The target is a bacterial YbgF trimerisation domain-containing protein.

Target sequence: MHNIYKYLLLLTCCVFLPLQSAADDRGTAEIIALEIRNLSTSVDRLTQFLYEQGGKKDRDSVLRKLDIAVAYLNFRSRRIEMMERDLQRTESSKTRLEDIIRQLEERLEQLEDEDSNTGPQGKLSKEDAQQQLKLLRQRLARTENEIIEGNNRILELRHQLDDVENFVERHLEL

Starting minibinder: MSFEEIKEMLKNPKDPDEALRNLRIALEFIEIYNRSGSVDKEEIIKVLEVIRDVIEEVYFILASS

In silico complex, binder last:
């Protein structure tokens, strides 16, 4: 007897993506705080590099450049890992959107079967479901574009990482 | 300080020392905005991407010079 209300509550929560975005915003705030700390650490490392570069010894200069290049490789690799985790979350969101859209499509099919004689209330419920479906399909399209853009960005960063790796290999004589 | 002022501050630094000082200031403001909840998290993420891109540019210049 309460299954229909539980189902509608679930659909309402999914349609109100800002509420789930608010919960994601709390997790997002924690991710932001971690990123701020990581970026601050990188600024400190670069500052120390510049301070130490004031000593103009050629051998020490090569070692300092290698240290900063290795730090860069670690910094960039962590960024790529974070972007891959974000992409996995986006792919999971896509899957959930696809499931919700399918459930709503089944709901519309049921309403059309029942609705040959219903009247204004059944018509309004069908119109509400059709509007929700339109909005969810628009969000699915945006989510698919985010996945494509995320993959392209990761590939770009991996190519830049390869360039610095080649620099380190040349100077380590391995 | 507004997000547009932060982005402007990070543009066209005269030298790496200025870039790094401005990056510290920007990160301090972003931390305050993130803790207070007074600003949209999407806007904070956009500014963090600018900060990250500037840091990566400084890394690359110094590692390559």
């Amino acid at each position: 007897m309460h299954n229909i209300y539980k189902y509608l509550l679930l659909l309402t929560c999914c349609v109100f993506l800002p509420l789930q975005s608010a919960a994601d915003d709390r997790g997002t705030a924690e991710i932001i705080a971690l990123e701020i700390r990581n970026l601050s650490t990188s600024v400190d490392r670069l500052t120390q590099f510049l301070y130490e570069q004031g000593g103009k010894k050629d051998r020490d200069s090569v070692l300092r450049k290698l240290d900063i290049a290795v730090a860069y490789l670690n910094f960039r690799s962590r960024r790529i890992e974070m972007m891959e985790r974000d992409l996995q979350r986006t792919e999971s969101s896509k899957t959930r959107l696809e499931d919700i859209i399918r459930q709503l499509e089944e709901r519309l099919e049921q309403l059309e079967d029942e609705d040959s004689n219903t009247g204004p209330q059944g018509k309004l419920s069908k119109e509400d479901a059709q509007q929700q479906l339109k909005l969810l399909r628009q969000r699915l399209a945006r989510t698919e574009n985010e996945i494509i853009e995320g993959n392209n960005r990761i590939l770009e960063l991996r190519h830049q990482l390869d360039d610095v790796e080649n620099f380190v290999e040349r100077h380590l004589e391995l | 300080m507004s997000f547009e002022e932060i982005k402007e501050m990070l543009k066209n630094p005269k030298d790496p020392d200025e870039a790094l000082r401005n990056l510290r200031i920007a990160l301090e403001f972003i931390e305050i905005y993130n803790r207070s909840g007074s600003v949209d998290k999407e806007e904070i993420i956009k500014v963090l991407e600018v900060i990250r891109d500037v840091i990566e540019e400084v890394y690359f210049i110094l590692a390559s010079s």

All structures and outcomes here are computed, and none has been measured at the bench.

## Mutant 1: R24L

In the starting design, our first reference, R24 on binder helix 2 touches target V43, forms a salt bridge with D44 and hydrogen-bonds to T47. According to the prediction, R24L binds far worse than the reference. No reliable complex emerges, plausibly because leucine can make neither polar interaction.

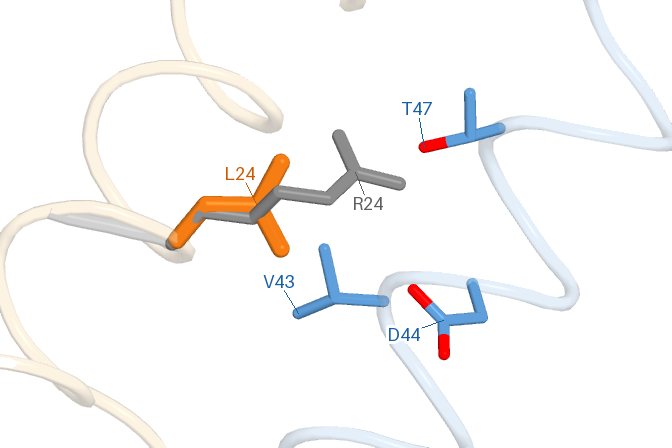
R24L overlaid on the reference pose, with the old side chain gray, the new one orange and target V43, D44 and T47 blue. These views use one predicted model apiece and draw its polar contacts as dashes; some don't hold up in repeat predictions, and the text doesn't count them.

## Mutant 2: L27F

One turn along, binder L27 rests against target I36, L39 and S40. The L27F variant's predicted binding falls far short of the reference. Its placement is uncertain, but a rigid ring may be too bulky here.

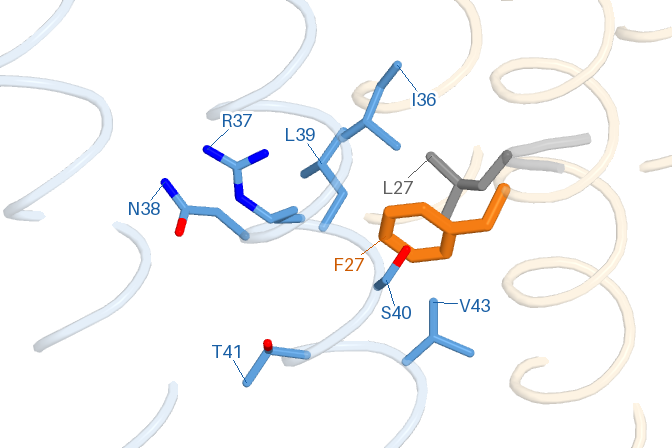
L27F overlaid on the reference pose, near target I36, L39 and S40.

## Mutant 3: I30L

I30, also on binder helix 2, contacts target I36. The I30L variant brings no real predicted gain or loss, so the reference stays. Leucine only grazes I36, and binder R52 loses contact with target F75, changes the interface seems to tolerate.

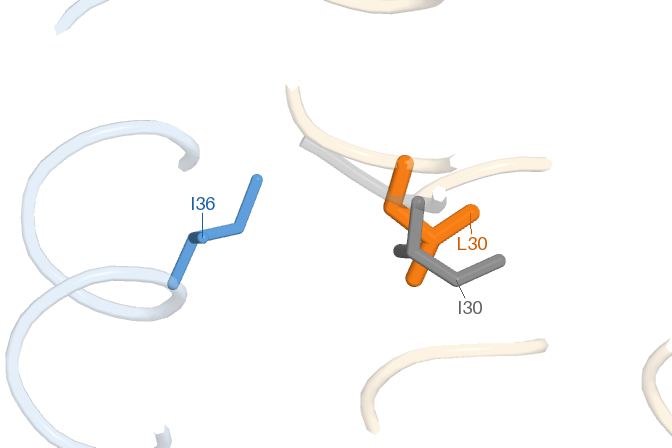
I30L beside target I36.

## Mutant 4: L20Q

On binder helix 2, L20 nestles among target V43, L46, T47 and L50. The computed binding outlook for L20Q is strongly negative. The model finds no convincing arrangement, probably because a polar amide suits this largely hydrophobic patch poorly.

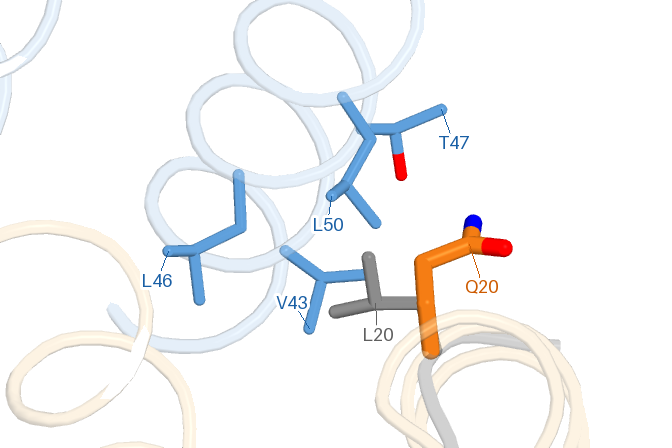
L20Q overlaid on the reference pose, with target V43, L46, T47 and L50.

## Mutant 5: E56Q

E56, on binder helix 3, lies against target F75 and forms salt bridges with R76 and R79. The prediction has E56Q binding worse than the reference. Glutamine loses both bridges and only brushes target Y72, R76 and L157. Since the two side chains are similar in size, the missing charge is the likely cause.

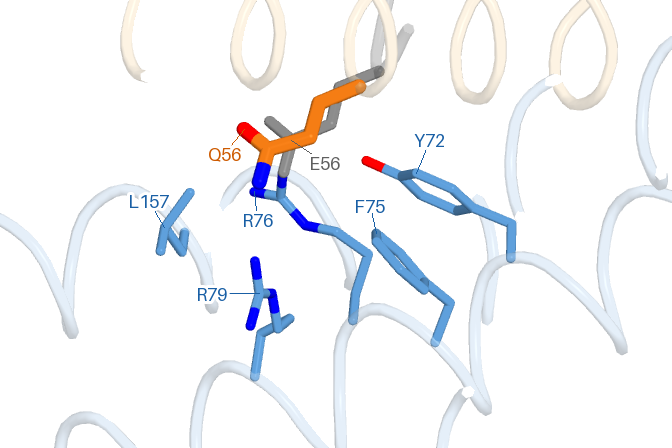
E56Q with target Y72, F75, R76, R79 and L157.

## Mutant 6: E31S

Binder E31, on helix 2, touches target I36. The E31S variant's modelled binding roughly parallels the reference, and the substitution is not kept. Serine still reaches I36, suggesting that glutamate's length and charge add little here.

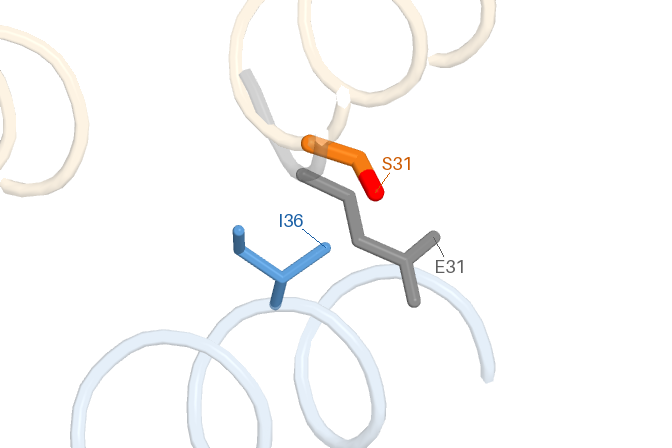
E31S beside target I36.

## Mutant 7: I45K

I45, on binder helix 3, leans on target I32. The I45K variant is a keeper: it is predicted to bind better and becomes the reference. Lysine maintains the I32 contact, presumably through its hydrocarbon stem, while binder E49 gains a salt bridge with target R79. The benefit may therefore be indirect.

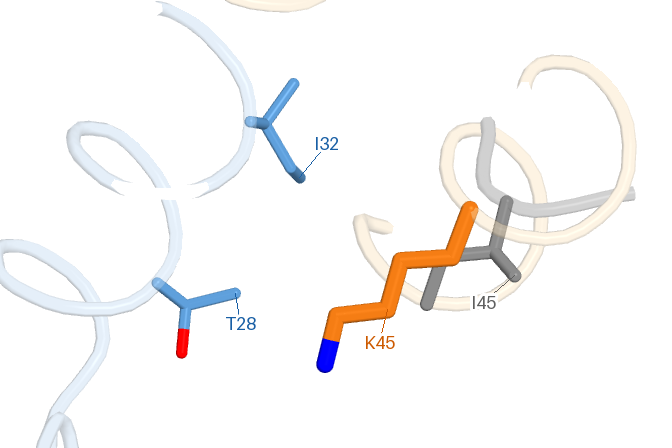
I45K with target T28 and I32.

## Mutant 8: N34Y

N34, on binder helix 2, hydrogen-bonds to the backbone of target A29 and touches I32. For N34Y, the predicted binding outlook is much poorer. The binder cannot be placed with confidence. Tyrosine is probably too long to reproduce asparagine's close approach to the backbone.

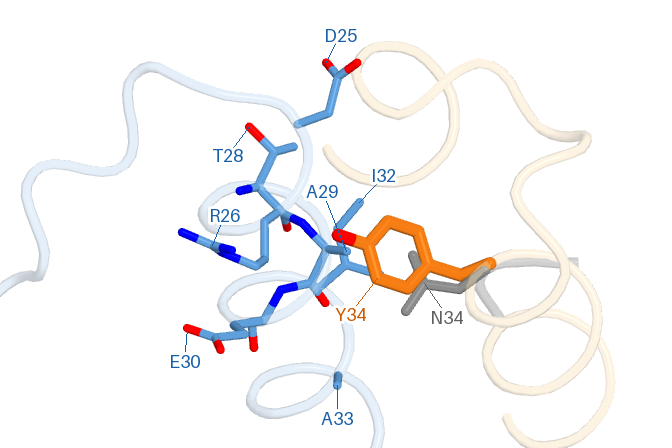
N34Y overlaid on the reference pose, near target A29, I32 and A33.

## Mutant 9: I55V

Binder I55, on helix 3, sits against target L39, V43 and F75. According to the model, I55V binds far worse than the reference. Valine merely skims target S42, V43 and L46, and binder E56 and S65 lose their respective contacts with target F75 and K65. Removing one methyl group apparently leaves this patch underfilled.

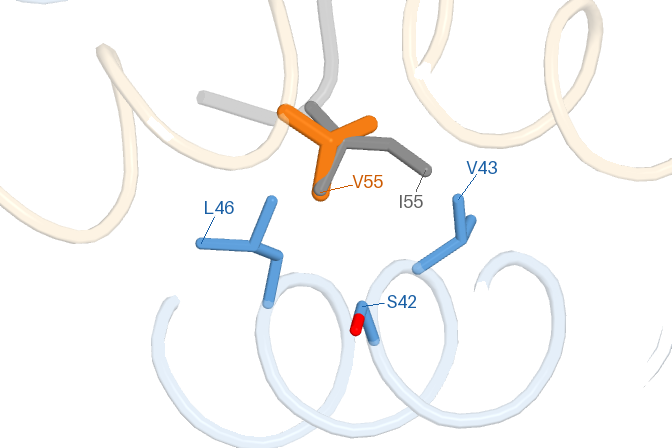
I55V with target S42, V43 and L46, the reference binder overlaid on the new pose.

## Mutant 10: L48W

In the current reference, L48 on binder helix 3 makes only glancing contact with target I32, E35, I36 and L39. The L48W variant's computed binding badly underperforms the reference. No dependable pose results, suggesting that loose contact does not mean room for tryptophan.

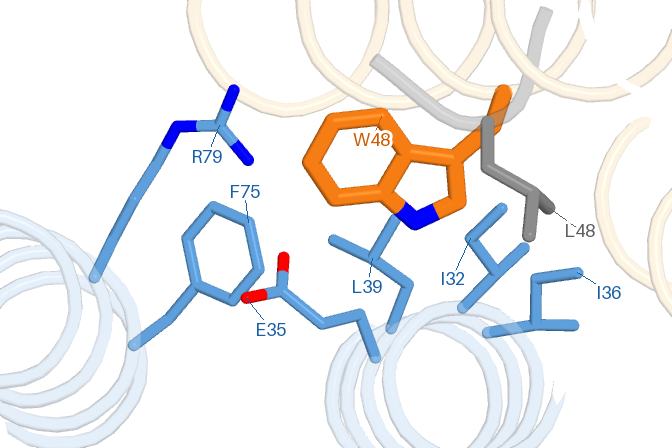
L48W among target I32, E35, I36 and L39.

## Mutant 11: L62M

Near the end of binder helix 3, L62 contacts target F49. The L62M variant is one to drop, with weaker predicted binding. Methionine touches both F49 and L50 on the target, so the contacts do not explain the loss.

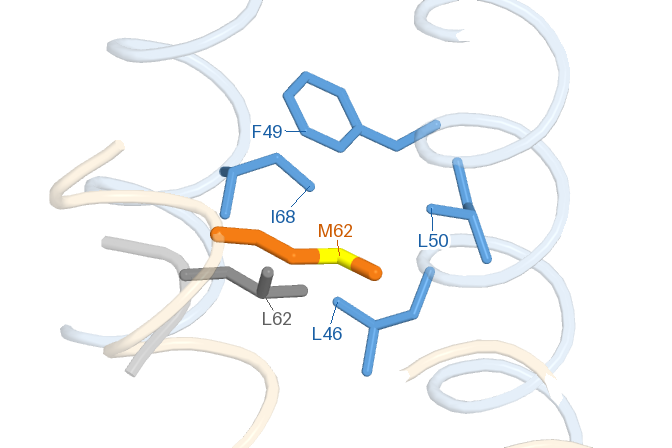
L62M with target L46, F49, L50 and I68.

## Mutant 12: A63E

Next door, binder A63 meets target A69. The modelled binding outlook for A63E is sharply negative. There is no trustworthy structure to inspect, but a long, charged side chain may not fit where a methyl group sat.

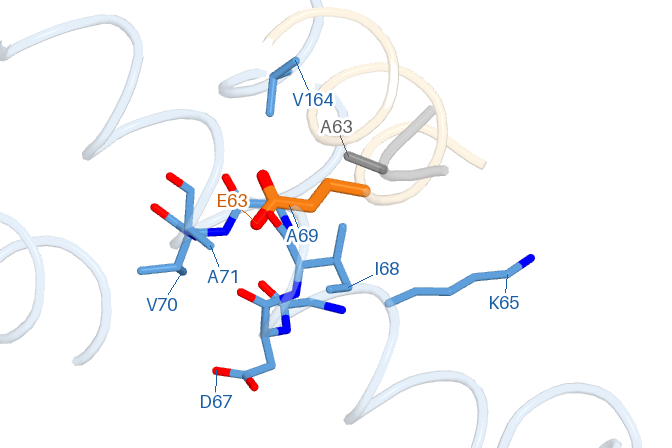
A63E overlaid on the reference pose, near target K65, I68 and A69.

## Mutant 13: A63G

A63G removes the binder methyl group that meets target A69. By the prediction, this variant binds worse than the reference. Glycine has only faint contact with target K65, I68 and F167. The methyl may provide useful packing, and glycine also tends to destabilise helices.

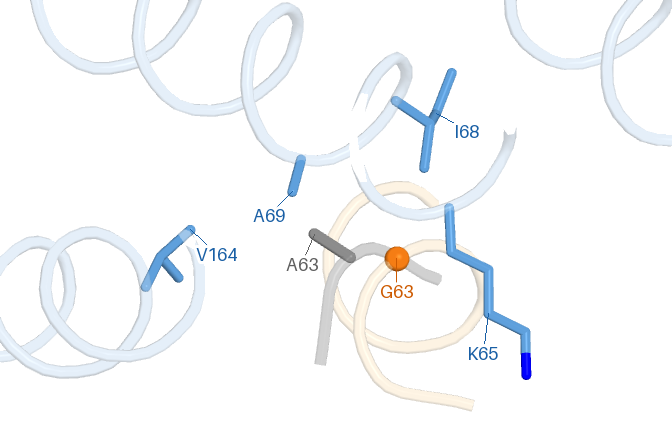
A63G with target K65, I68, A69 and V164.

## Mutant 14: A63N

A63N puts a neutral amide on the binder where alanine faces target A69. The variant's expected binding trails the reference by a wide margin. Asparagine contacts target Y7 and I68 instead, while binder I55, E56 and Y59 lose some packing. With glutamate and glycine also faring poorly, alanine seems to offer the best mix of small size and helix stability.

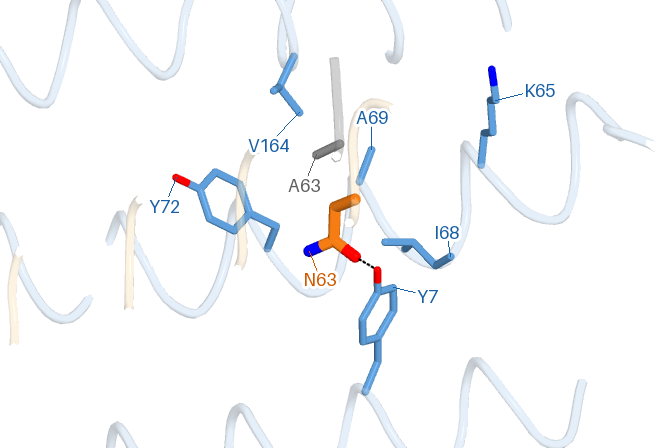
A63N with target Y7, I68 and A69.

## Mutant 15: R24F

R24F swaps an aromatic ring for the binder arginine that engages target V43, D44 and T47. This variant is dropped, as its predicted binding is far weaker. The model settles on no credible complex. Like leucine, phenylalanine cannot pair with D44 or T47, which probably accounts for the loss.

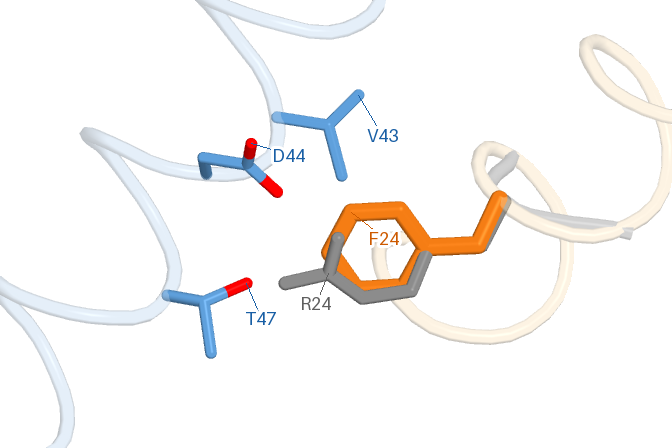
R24F overlaid on the reference pose, with target V43, D44 and T47.

## Mutant 16: R24Y

R24Y offers a ring with a hydroxyl to the same target trio of V43, D44 and T47. Its computed binding outlook is strongly unfavorable. Tyrosine touches target V43, Y72 and F75 and even hydrogen-bonds to D44 and T47. However, the binder shifts, and its E49 and D53 lose their salt bridges with target R79. All three replacements point to arginine's charge as the likely requirement.

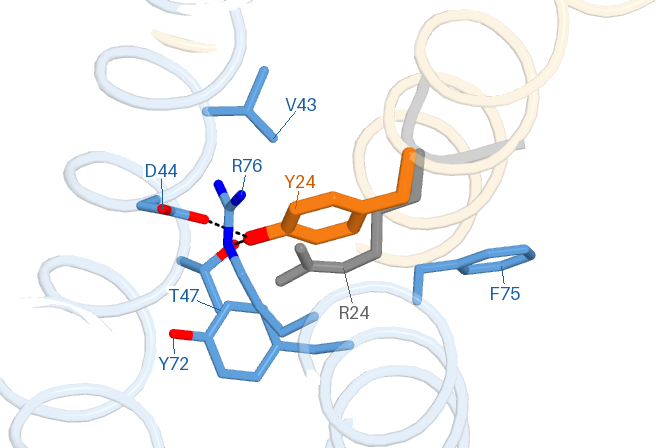
R24Y with target V43, D44, T47, Y72 and F75, the reference binder overlaid on the new pose.

## Mutant 17: Y59N

Y59, on binder helix 3, spans target L46, I68, A71 and Y72. According to the prediction, Y59N binds much more weakly than the reference. Asparagine scarcely reaches L46, the binder moves, and salt bridges from its E49 and D53 disappear. The large ring probably helps hold the helix in position.

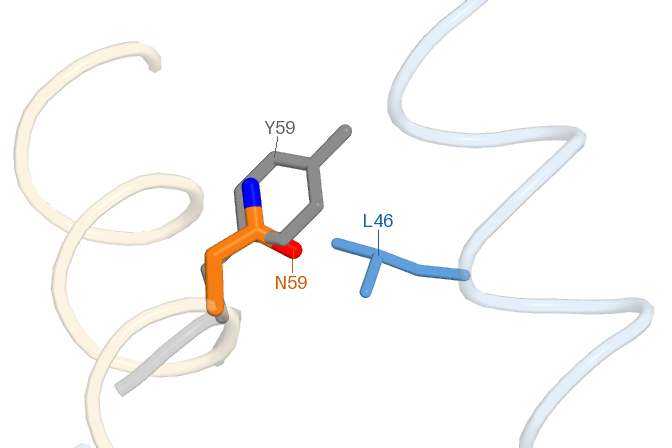
Y59N beside target L46, the reference binder overlaid on the new pose.

## Mutant 18: D17E

Early in binder helix 2, D17 just brushes target L50. The D17E variant's predicted binding outperforms the reference, so this substitution joins I45K in a new reference. Glutamate settles against L50. Because the charge is unchanged, the reach of an extra methylene is the likely advantage.

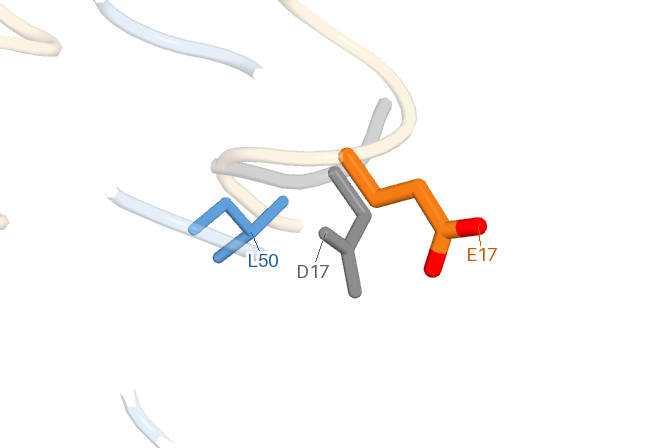
D17E beside target L50.

## Mutant 19: I30P

I30P places proline in binder helix 2, where isoleucine contacts target I36. The variant is discarded, with far worse modelled binding. Proline hardly meets I36, and binder L27 and E17 lose their hold on target I36 and L50 respectively. Leucine was tolerated despite similarly light contact, so proline's disruption of the helix is the likelier cause.

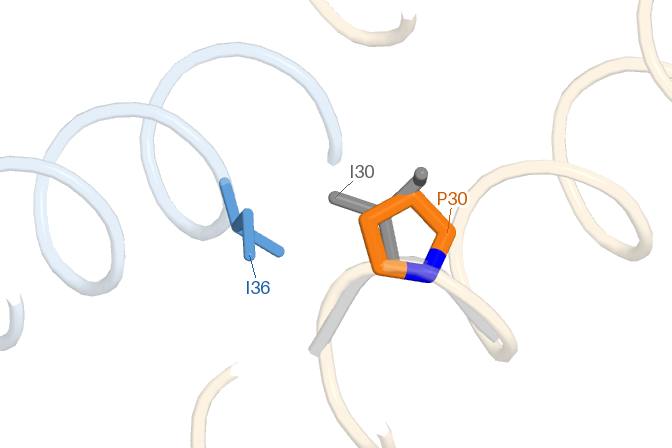
I30P beside target I36.

## What this target wants

The best design is D17E+I45K, which has a confidently modelled interface and is predicted to bind far better than the start.

Final sequence: MSFEEIKEMLKNPKDPEEALRNLRIALEFIEIYNRSGSVDKEEIKKVLEVIRDVIEEVYFILASS

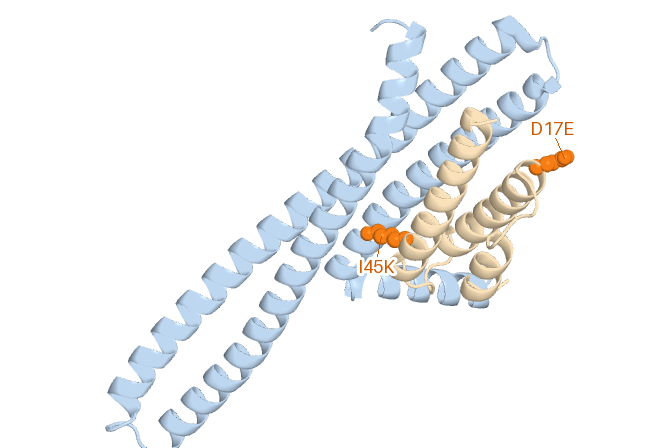
The final complex, with the target pale blue, the binder pale orange and the D17E+I45K side chains as orange spheres.

The predictions favor two binder helices that fit closely along the target's hydrophobic stripe from I32 to L50. On the binder, that means leucine at 20, 27, 48 and 62, isoleucine at 55, a large ring at 59 and alanine at 63. At either end of the stripe, the long, charged side chains of binder E17 and K45 can lie against target L50 and I32.

They also favor specific polar partners. Binder R24 pairs with target D44 and T47, and the compact binder N34 reaches the backbone of target A29. The binder's acidic E49, D53 and E56 face a basic patch made of target R76, R79 and R153.

Binder position 31 tolerates serine, and position 30 tolerates leucine. The changes to avoid, according to the predictions, are removing the charge at 24 or 56, putting aromatic bulk at 27, 34 or 48, making 20 polar, shrinking 55 or 59, using methionine at 62, replacing the alanine at 63, and introducing proline at 30.